# Reading a nanobody interface on ribosomal protein uS15

How does a binder grip a surface where greasy side chains lie among charges and exposed backbone? It has to cover the hydrocarbon without stranding polar groups away from water. That is the problem posed by small ribosomal subunit protein uS15 from Coxiella burnetii, at a site spanning its helices and C-terminal tail.

The target sequence: MSLASAETAKIVKEYQLGKDDTGSPEVQVAILTAKIIKLTDHMKAHKHDHHSRRGLLRMVSQRRKLLNFLKRNDLQRYLKLIERLGLRS

The starting nanobody: EVQLVESGGGLVQPGGSLTLSCAASGFTFSSYNMAWYRQAPGKKRELVAYIFTSGLAIYMDSVKGRFTISRDNAKNSVYLQMNSLRAEDTAVYYCAKLSGYDPGGPVAYPDYWGQGTLVTVSS

The two are predicted to dock like this:
């Protein structure tokens, strides 16, 4: 459900736009995607955990807002990101 | 037609190692995230490890530090290196192709599975 610091660091390094990038849409979406993957599998086994379900929905909404922002402002970065994350075939 | 063929399962002693392989065909392999799932007797199929098209990997806590997922896009293959195996790792292991869908929707789901390969960890 959560990411260890080492996992987060690998994601930042993989998706950062430059050495100083800690908060671009790409980095944020990648981190959210990893968290969503882990929490979704947790929810399959713990479907009565309503606190975690609310957290999952919040993260999905946050990711959507970031992706929509990127799509509106830089279509090519958006297309590359969704390809790299496997969010669109 | 999408096909996923797992291999490499077998009987191993606790503390031992195995490498599972999954050969994929029938889709543009490099465009999709892949995963390994497992199903122990009497339990639900559960995620083990997830690998993005980029090669970035995510592990469930039960296997972190012991298992390594990798992919070779040139060979259309996914691998799972399993070290320090324990009795609780006994399961049928399945390779899965994840769906693609509209970004901003829910997470990708497994839309195709392999036949599975049995891993038994027993002394």
């Amino acid at each position: 459900m959560s990411l260890a610091s080492a996992e987060t660091a690998k994601i930042v390094k993989e998706y950062q736009l430059g050495k100083d990038d800690t908060g671009s849409p790409e980095v944020q979406v990648a981190i959210l995607t990893a968290k969503i993957i882990k929490l979704t599998d947790h929810m399959k086994a713990h479907k009565h955990d309503h606190h975690s379900r609310r957290g999952l929905l919040r993260m999905v909404s946050q990711r959507r807002k970031l992706l929509n922002f990127l799509k509106r402002n830089d279509l090519q970065r958006y297309l590359k990101l969704i390809e790299r994350l496997g969010l669109r075939s | 037609e999408v096909q996923l063929v797992e291999s490499g399962g077998g009987l191993v002693q606790p503390g031992g190692s195995l490498t599972l392989s999954c050969a994929a065909s029938g889709f543009t392999f490099s465009s999709y995230n892949m995963a390994w799932y497992r199903q122990a007797p009497g339990k639900k199929r559960e995620l083990v490890a997830y690998i993005f098209t980029s090669g970035l990997a995510i592990y469930m806590d039960s296997v972190k530090g012991r298992f390594t997922i990798s992919r070779d896009n040139a060979k259309n293959s996914v691998y799972l290196q399993m070290n320090s195996l324990r009795a609780e790792d006994t399961a049928v292991y399945y390779c899965a192709k994840l769906s693609g869908y509209d970004p901003g929707g829910p997470v990708a789901y497994p839309d195709y599975w392999g036949q599975g390969t049995l891993v038994t960890v027993s002394s």

Residues are numbered sequentially along each chain, not by an antibody scheme. All structures and binding outcomes here are predictions from modeled interfaces, not measurements. Each round ranks an edited nanobody against the parent sequence, the best design so far.

## The target's tail and neighboring helices

Round 1 brings Ser54→Gly, Tyr101→Ile, Pro103→Val and Val107→Pro. Predicted affinity improves. In the binder's CDR3 loop, Tyr101 makes a backbone hydrogen bond with target Leu87, whereas Ile101 rests against that leucine and pairs with the backbone of target Gly86 and Arg88. Binder Val103 also bonds to the Arg88 backbone, plausibly because valine has the amide hydrogen that proline lacks.

In CDR2, Gly54 gains a backbone bond with target Arg84, while in CDR3, Pro107 keeps contact with target Ile36 but loses Thr40. Better backbone pairing may explain the gain, though no edit is isolated. All four enter the parent sequence.

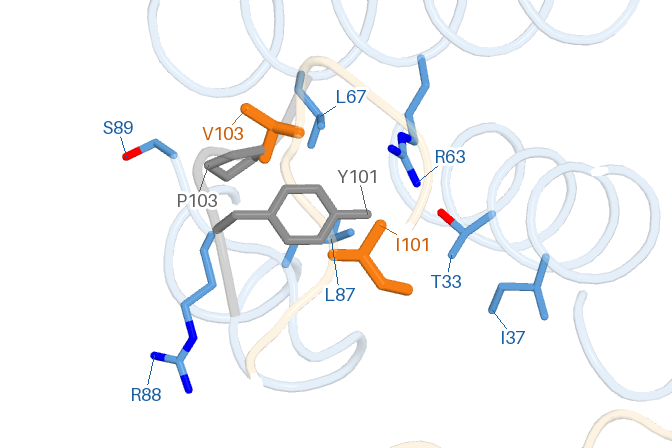
Pro103→Val and Tyr101→Ile, with old side chains in gray, new ones in orange, and target residues including Leu67, Leu87 and Arg88 in blue. Only one of the repeated predictions is pictured each time, with dashes for its possible hydrogen bonds; the text follows the consensus of the predictions, so the two can differ.

In round 2, the predicted effect of Thr53→Leu, Gly54→Tyr, Tyr59→Asp and Pro106→His is severely detrimental. No reliable pose emerges, so only the old contacts offer clues. Binder Thr53 hydrogen-bonds to the backbone of target Glu83 and Arg84, and leucine has no hydroxyl for that job. Its loss may contribute, but so may the other edits.

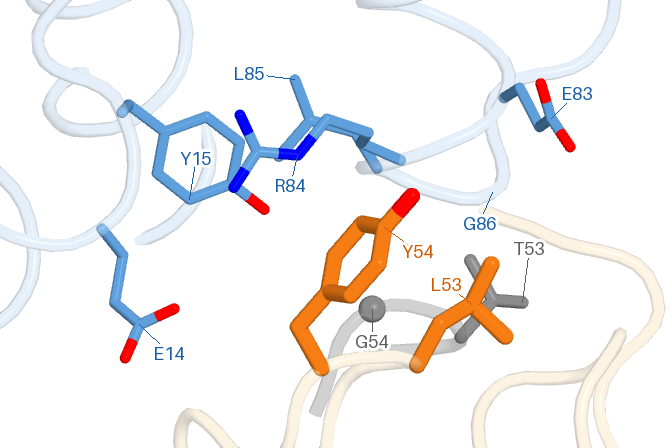
Thr53→Leu and Gly54→Tyr, with target Tyr15, Glu83 and Arg84.

With Leu56→Arg, Asp102→Tyr, Val103→Asp and Pro106→Thr in round 3, modeled binding worsens sharply. The complex cannot be placed with confidence. In the parent sequence, Leu56 lies against target Ile11 and Tyr15, and Val103 against target Leu67 and the tail. Putting charges at these largely nonpolar contacts is a likely cost.

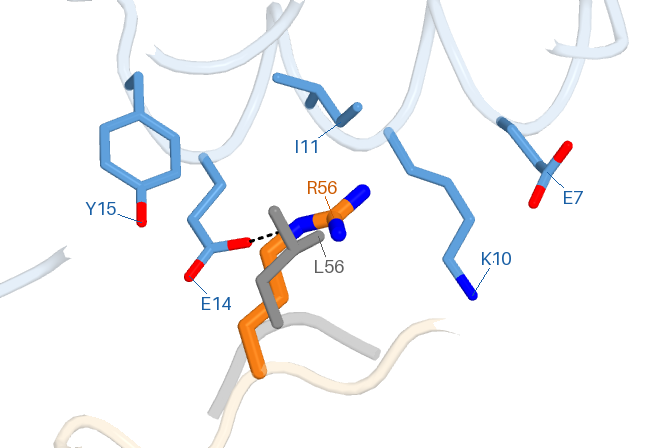
Binder Leu56→Arg, with target Lys10, Ile11, Glu14 and Tyr15.

Round 4's Ile58→His and Ile101→Asp are worth a look, because they greatly impair predicted binding. Again there is no trustworthy pose. Binder Ile58 normally touches target Ala34 and Lys38, while binder Ile101 covers target Leu87. Both replacements are more polar and probably harder to bury.

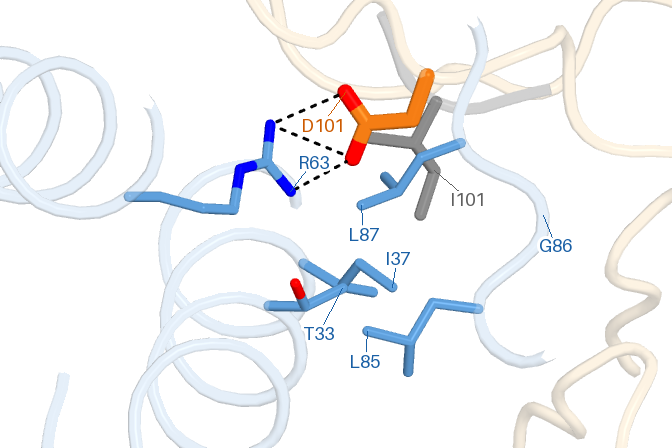
Ile101→Asp, with target Thr33, Ile37 and Leu87.

## Helical surfaces facing CDR2 and CDR3

Round 5 brings Pro106→Phe. Predicted affinity stays about the same. The proline only grazes target Ile36 and Val60, whereas phenylalanine reaches the target's Leu56, Leu57 and Val60. The contacts do not explain why this extra packing earns nothing, and the edit is not kept.

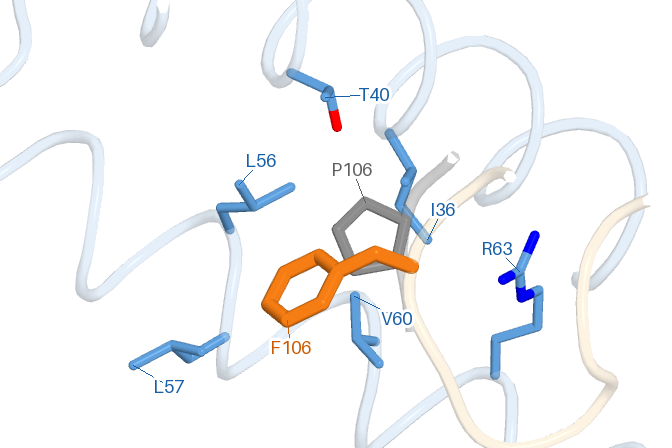
Pro106→Phe, with target Leu56, Leu57 and Val60.

In round 6, the computed effect of Ser31→Asp, Thr53→Arg, Leu56→Val and Gly105→Ser is roughly neutral. Binder Arg53 keeps a bond to the backbone of target Glu83 and adds a salt bridge to its side chain, but approaches the positive target Arg88. Binder positions 53 and 54 lose their bonds to the target Arg84 backbone, and Val56 trades target Ile11 and Tyr15 for Glu14.

Binder Asp31 remains peripheral, and Ser105 preserves a backbone bond to target Arg63. Gains and losses may cancel. The parent sequence stands.

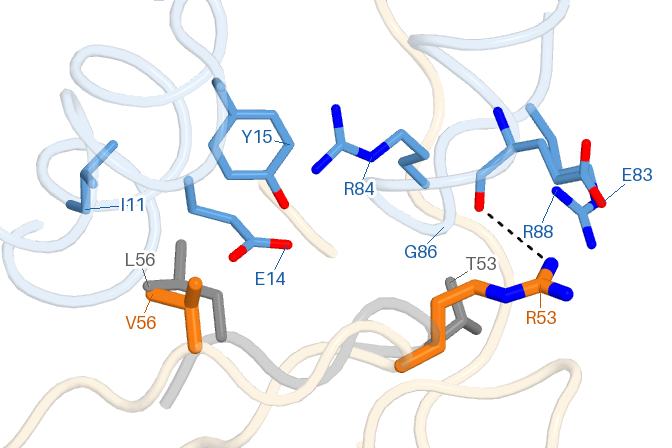
Binder Thr53→Arg and Leu56→Val, with target Glu14, Glu83, Arg84 and Arg88.

With Tyr109→Asp in round 7, predicted binding improves. The tyrosine has no steady partner, but aspartate at this CDR3 position forms a salt bridge with target Lys44. Because the edit comes alone, it earns the credit, and charge pairing is the likely reason. Asp109 joins the parent sequence.

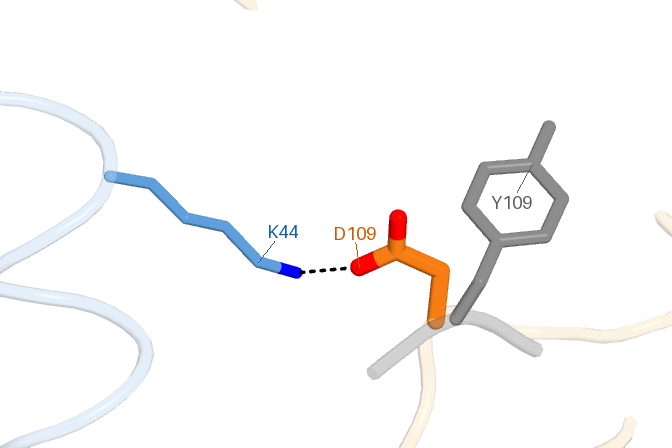
Tyr109→Asp, with target Lys44.

## Contacts around target Leu67 and Ile37

Round 8's Ile58→Trp and Val103→Glu deserve attention, because they strongly impair modeled binding. No dependable pose results. Tryptophan may be too bulky beside target Ala34 and Lys38, and glutamate brings charge to where valine meets target Leu67 and Leu87. Either or both could be responsible.

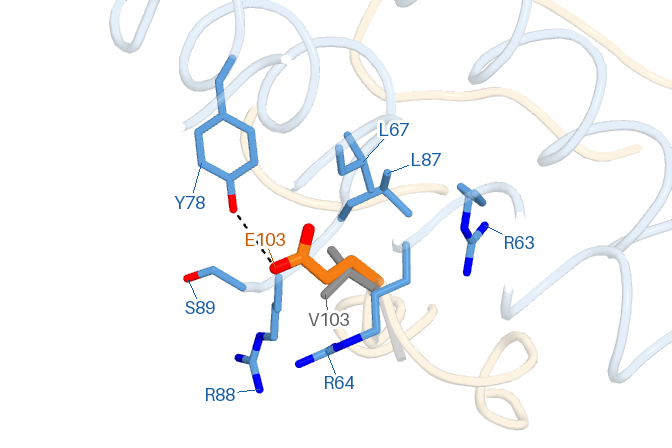
Val103→Glu, with target Arg63, Leu67 and Leu87.

Round 9 brings Val103→Ala and Asp109→Glu. Predicted affinity worsens. Binder Ala103 keeps the backbone bond with target Arg88 but gives up valine's packing against target Leu67, Leu87 and Ser89. It gains a bond to target Arg63 as binder Gly105 loses its own. Since Glu109 still pairs with target Lys44, lost packing is the likelier cause.

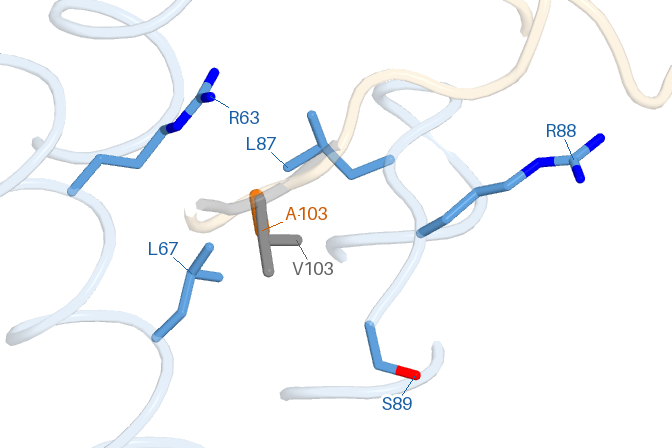
Val103→Ala, with target Leu67, Leu87, Arg88 and Ser89.

In round 10, the predicted effect of Tyr50→Ile and Leu56→Val is highly detrimental. Binder Ile50 still touches target Ile37, but Val56 leaves target Ile11 and Tyr15 for Lys10 and Glu14. The binder's framework Leu47 also loses target Asp41, and its Phe52 loses target Thr33. Val56 is tolerated among the edits of round 6, so suspicion falls on removing the Tyr50 ring, which may help seat this face.

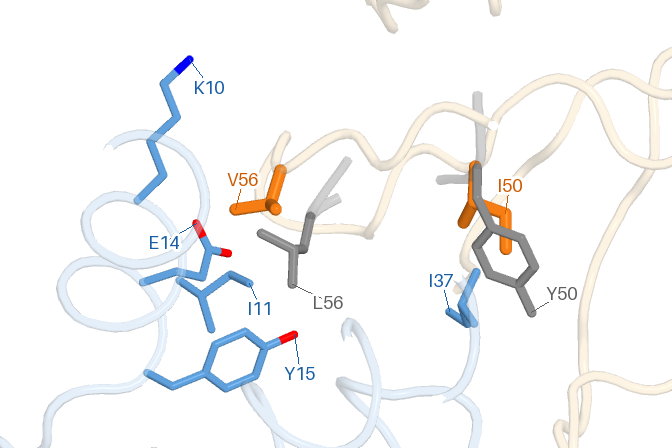
Binder Leu56→Val and Tyr50→Ile, with target Lys10, Glu14, Tyr15 and Ile37.

## Along CDR3

With Gly105→Asp in round 11, computed binding worsens. The backbone bond from this position to target Arg63 survives, while another bond to that arginine shifts from binder Asp102 to Val103. These contacts offer no clear explanation. Serine is tolerated here in round 6, so aspartate's charge or size may matter more than the loss of glycine.

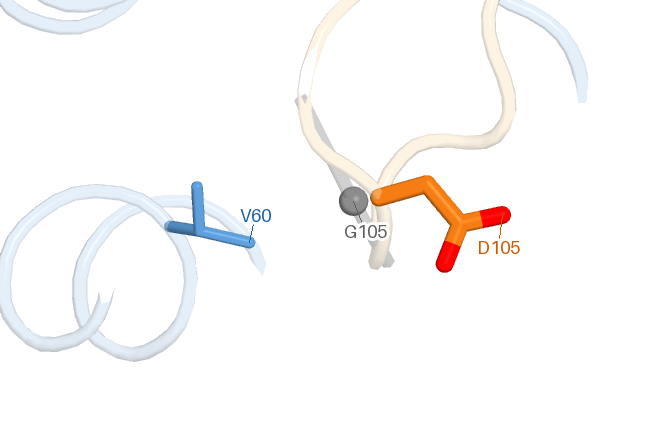
Gly105→Asp, with target Val60.

Round 12's Tyr59→Trp, Ile101→Phe, Pro107→Ser and Asp109→Glu merit a look, because they severely impair predicted binding. Binder positions 59, 107 and 109 keep their partners, and Ser107 adds a bond to the target Ile37 backbone. However, Phe101 lacks isoleucine's backbone bond with target Gly86, and binder Ile58 and Asp61 lose their packing and salt bridge, respectively, with target Lys38. The cost may be spread across the interface.

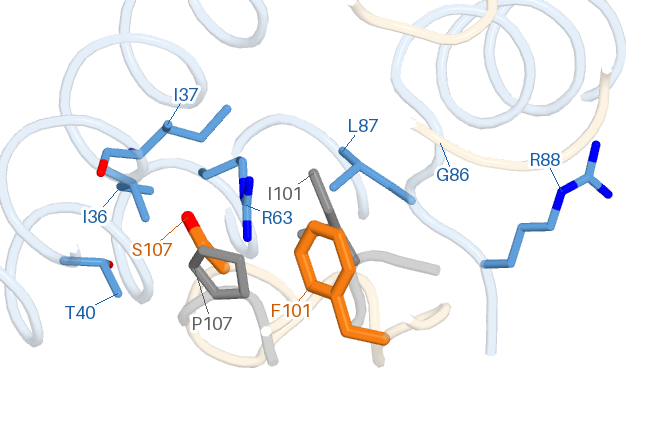
Ile101→Phe and Pro107→Ser, with target Ile37, Thr40, Gly86 and Leu87.

Round 13 brings Asn33→His and Ile101→Phe. Predicted affinity falls steeply. Locally, contacts grow: His33 in CDR1 bonds to target Gly86 as well as Leu85, and Phe101 adds packing against target Thr33 and Ile37. Yet binder Thr53 and Gly54 lose their hold on the target backbone at Glu83 and Arg84. The larger side chains may push CDR2 out of register, so always look beyond the edited residues.

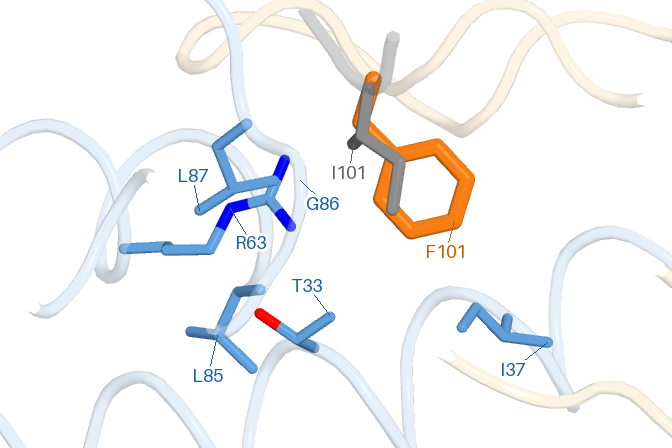
Ile101→Phe, with target Thr33, Ile37, Gly86 and Leu87.

## Around the target's lysines and arginines

In round 14, the modeled effect of Asp109→Ser is detrimental. Serine only brushes target Lys44 and cannot form a salt bridge. Read with round 7, this suggests that the negative charge itself helps, beyond any benefit from removing tyrosine.

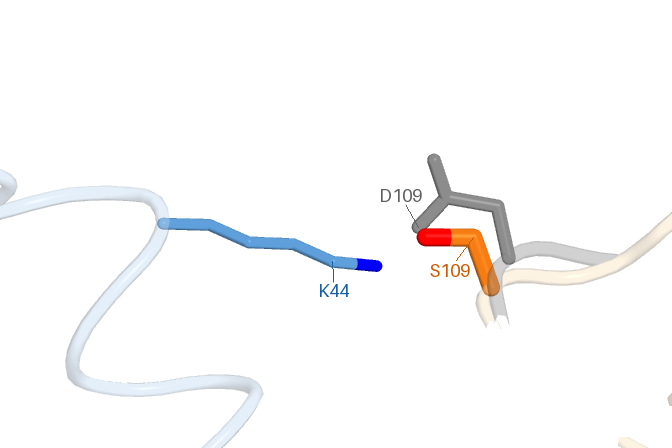
Asp109→Ser, with target Lys44.

With Ile58→Leu in round 15, predicted binding holds about level. Leucine keeps target Ala34 and exchanges Lys38 for Ile37. An aliphatic side chain of the same size seems to serve equally well, and the parent sequence retains Ile58.

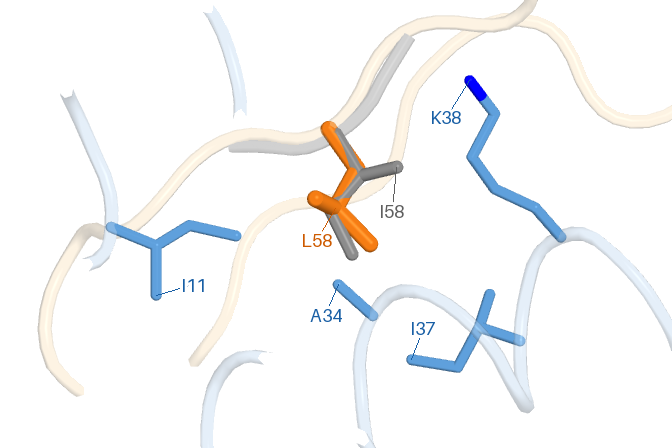
Ile58→Leu, with target Ala34, Ile37 and Lys38.

Round 16's Gly54→Asp and Gly100→Ile are worth a look, because they improve predicted binding. Binder Asp54 replaces glycine's backbone bond to target Arg84 with packing and a salt bridge, and it also hydrogen-bonds to target Tyr15. Binder Ile100 lies against target Leu87 and Arg88, on a tail that glycine scarcely reaches. Both side chains suit their surroundings, though their contributions cannot be separated. Both are carried forward.

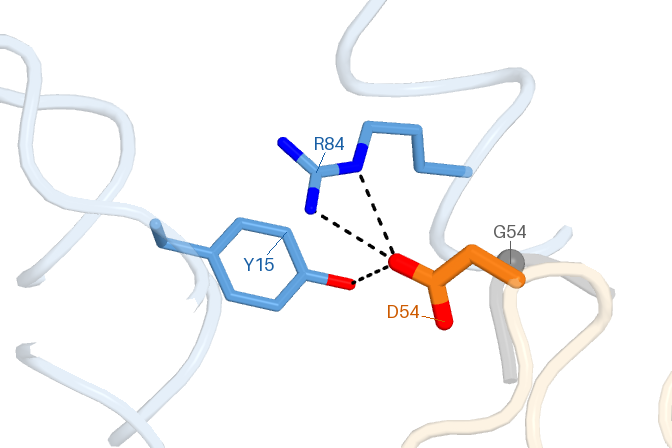
Gly54→Asp, with target Tyr15 and Arg84.

## The whole interface

The top-ranked variant combines rounds 1, 7 and 16. Its predicted binding is far better than that of the start, and its modeled interface is moderately confident.

Its sequence: EVQLVESGGGLVQPGGSLTLSCAASGFTFSSYNMAWYRQAPGKKRELVAYIFTDGLAIYMDSVKGRFTISRDNAKNSVYLQMNSLRAEDTAVYYCAKLSIIDVGGPPADPDYWGQGTLVTVSS

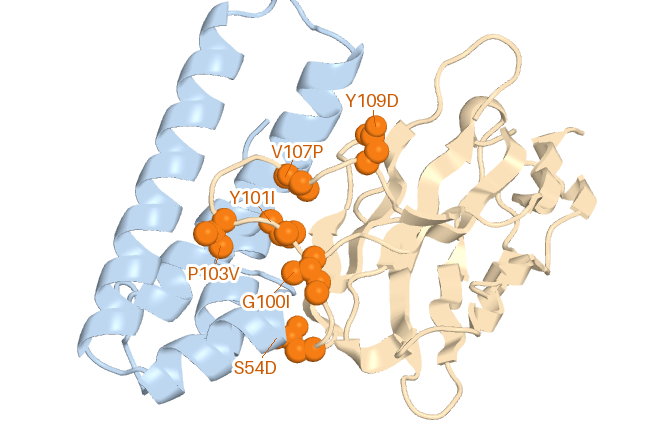
The final complex, with the target in pale blue, the binder in pale orange, and side chains that differ from the start as orange spheres.

The predictions favor a CDR3 that pairs backbone to backbone with the target's tail, while aliphatic Ile100, Ile101 and Val103 cover target Leu87 and Val103 also reaches target Leu67. Against the helices, they favor keeping the binder's aromatic Tyr50 and Phe52 on target Ile37, with medium aliphatic side chains at binder positions 56 and 58. The binder's small polar Asn33 and Thr53 satisfy exposed target backbone, and its acidic Asp54, Asp61 and Asp109 meet target Arg84, Lys38 and Lys44, respectively.

Single edits argue against aspartate at binder position 105 and against removing the charge at 109. Less certainly, because the edits come in groups, the predictions disfavor acids at binder positions 101 or 103, phenylalanine at 101, alanine at 103, aromatic rings at 58 and loss of the ring at 50. Extra contacts alone are not enough: the favored designs add well-matched side chains while keeping both CDR2 and CDR3 bonded to the target's backbone.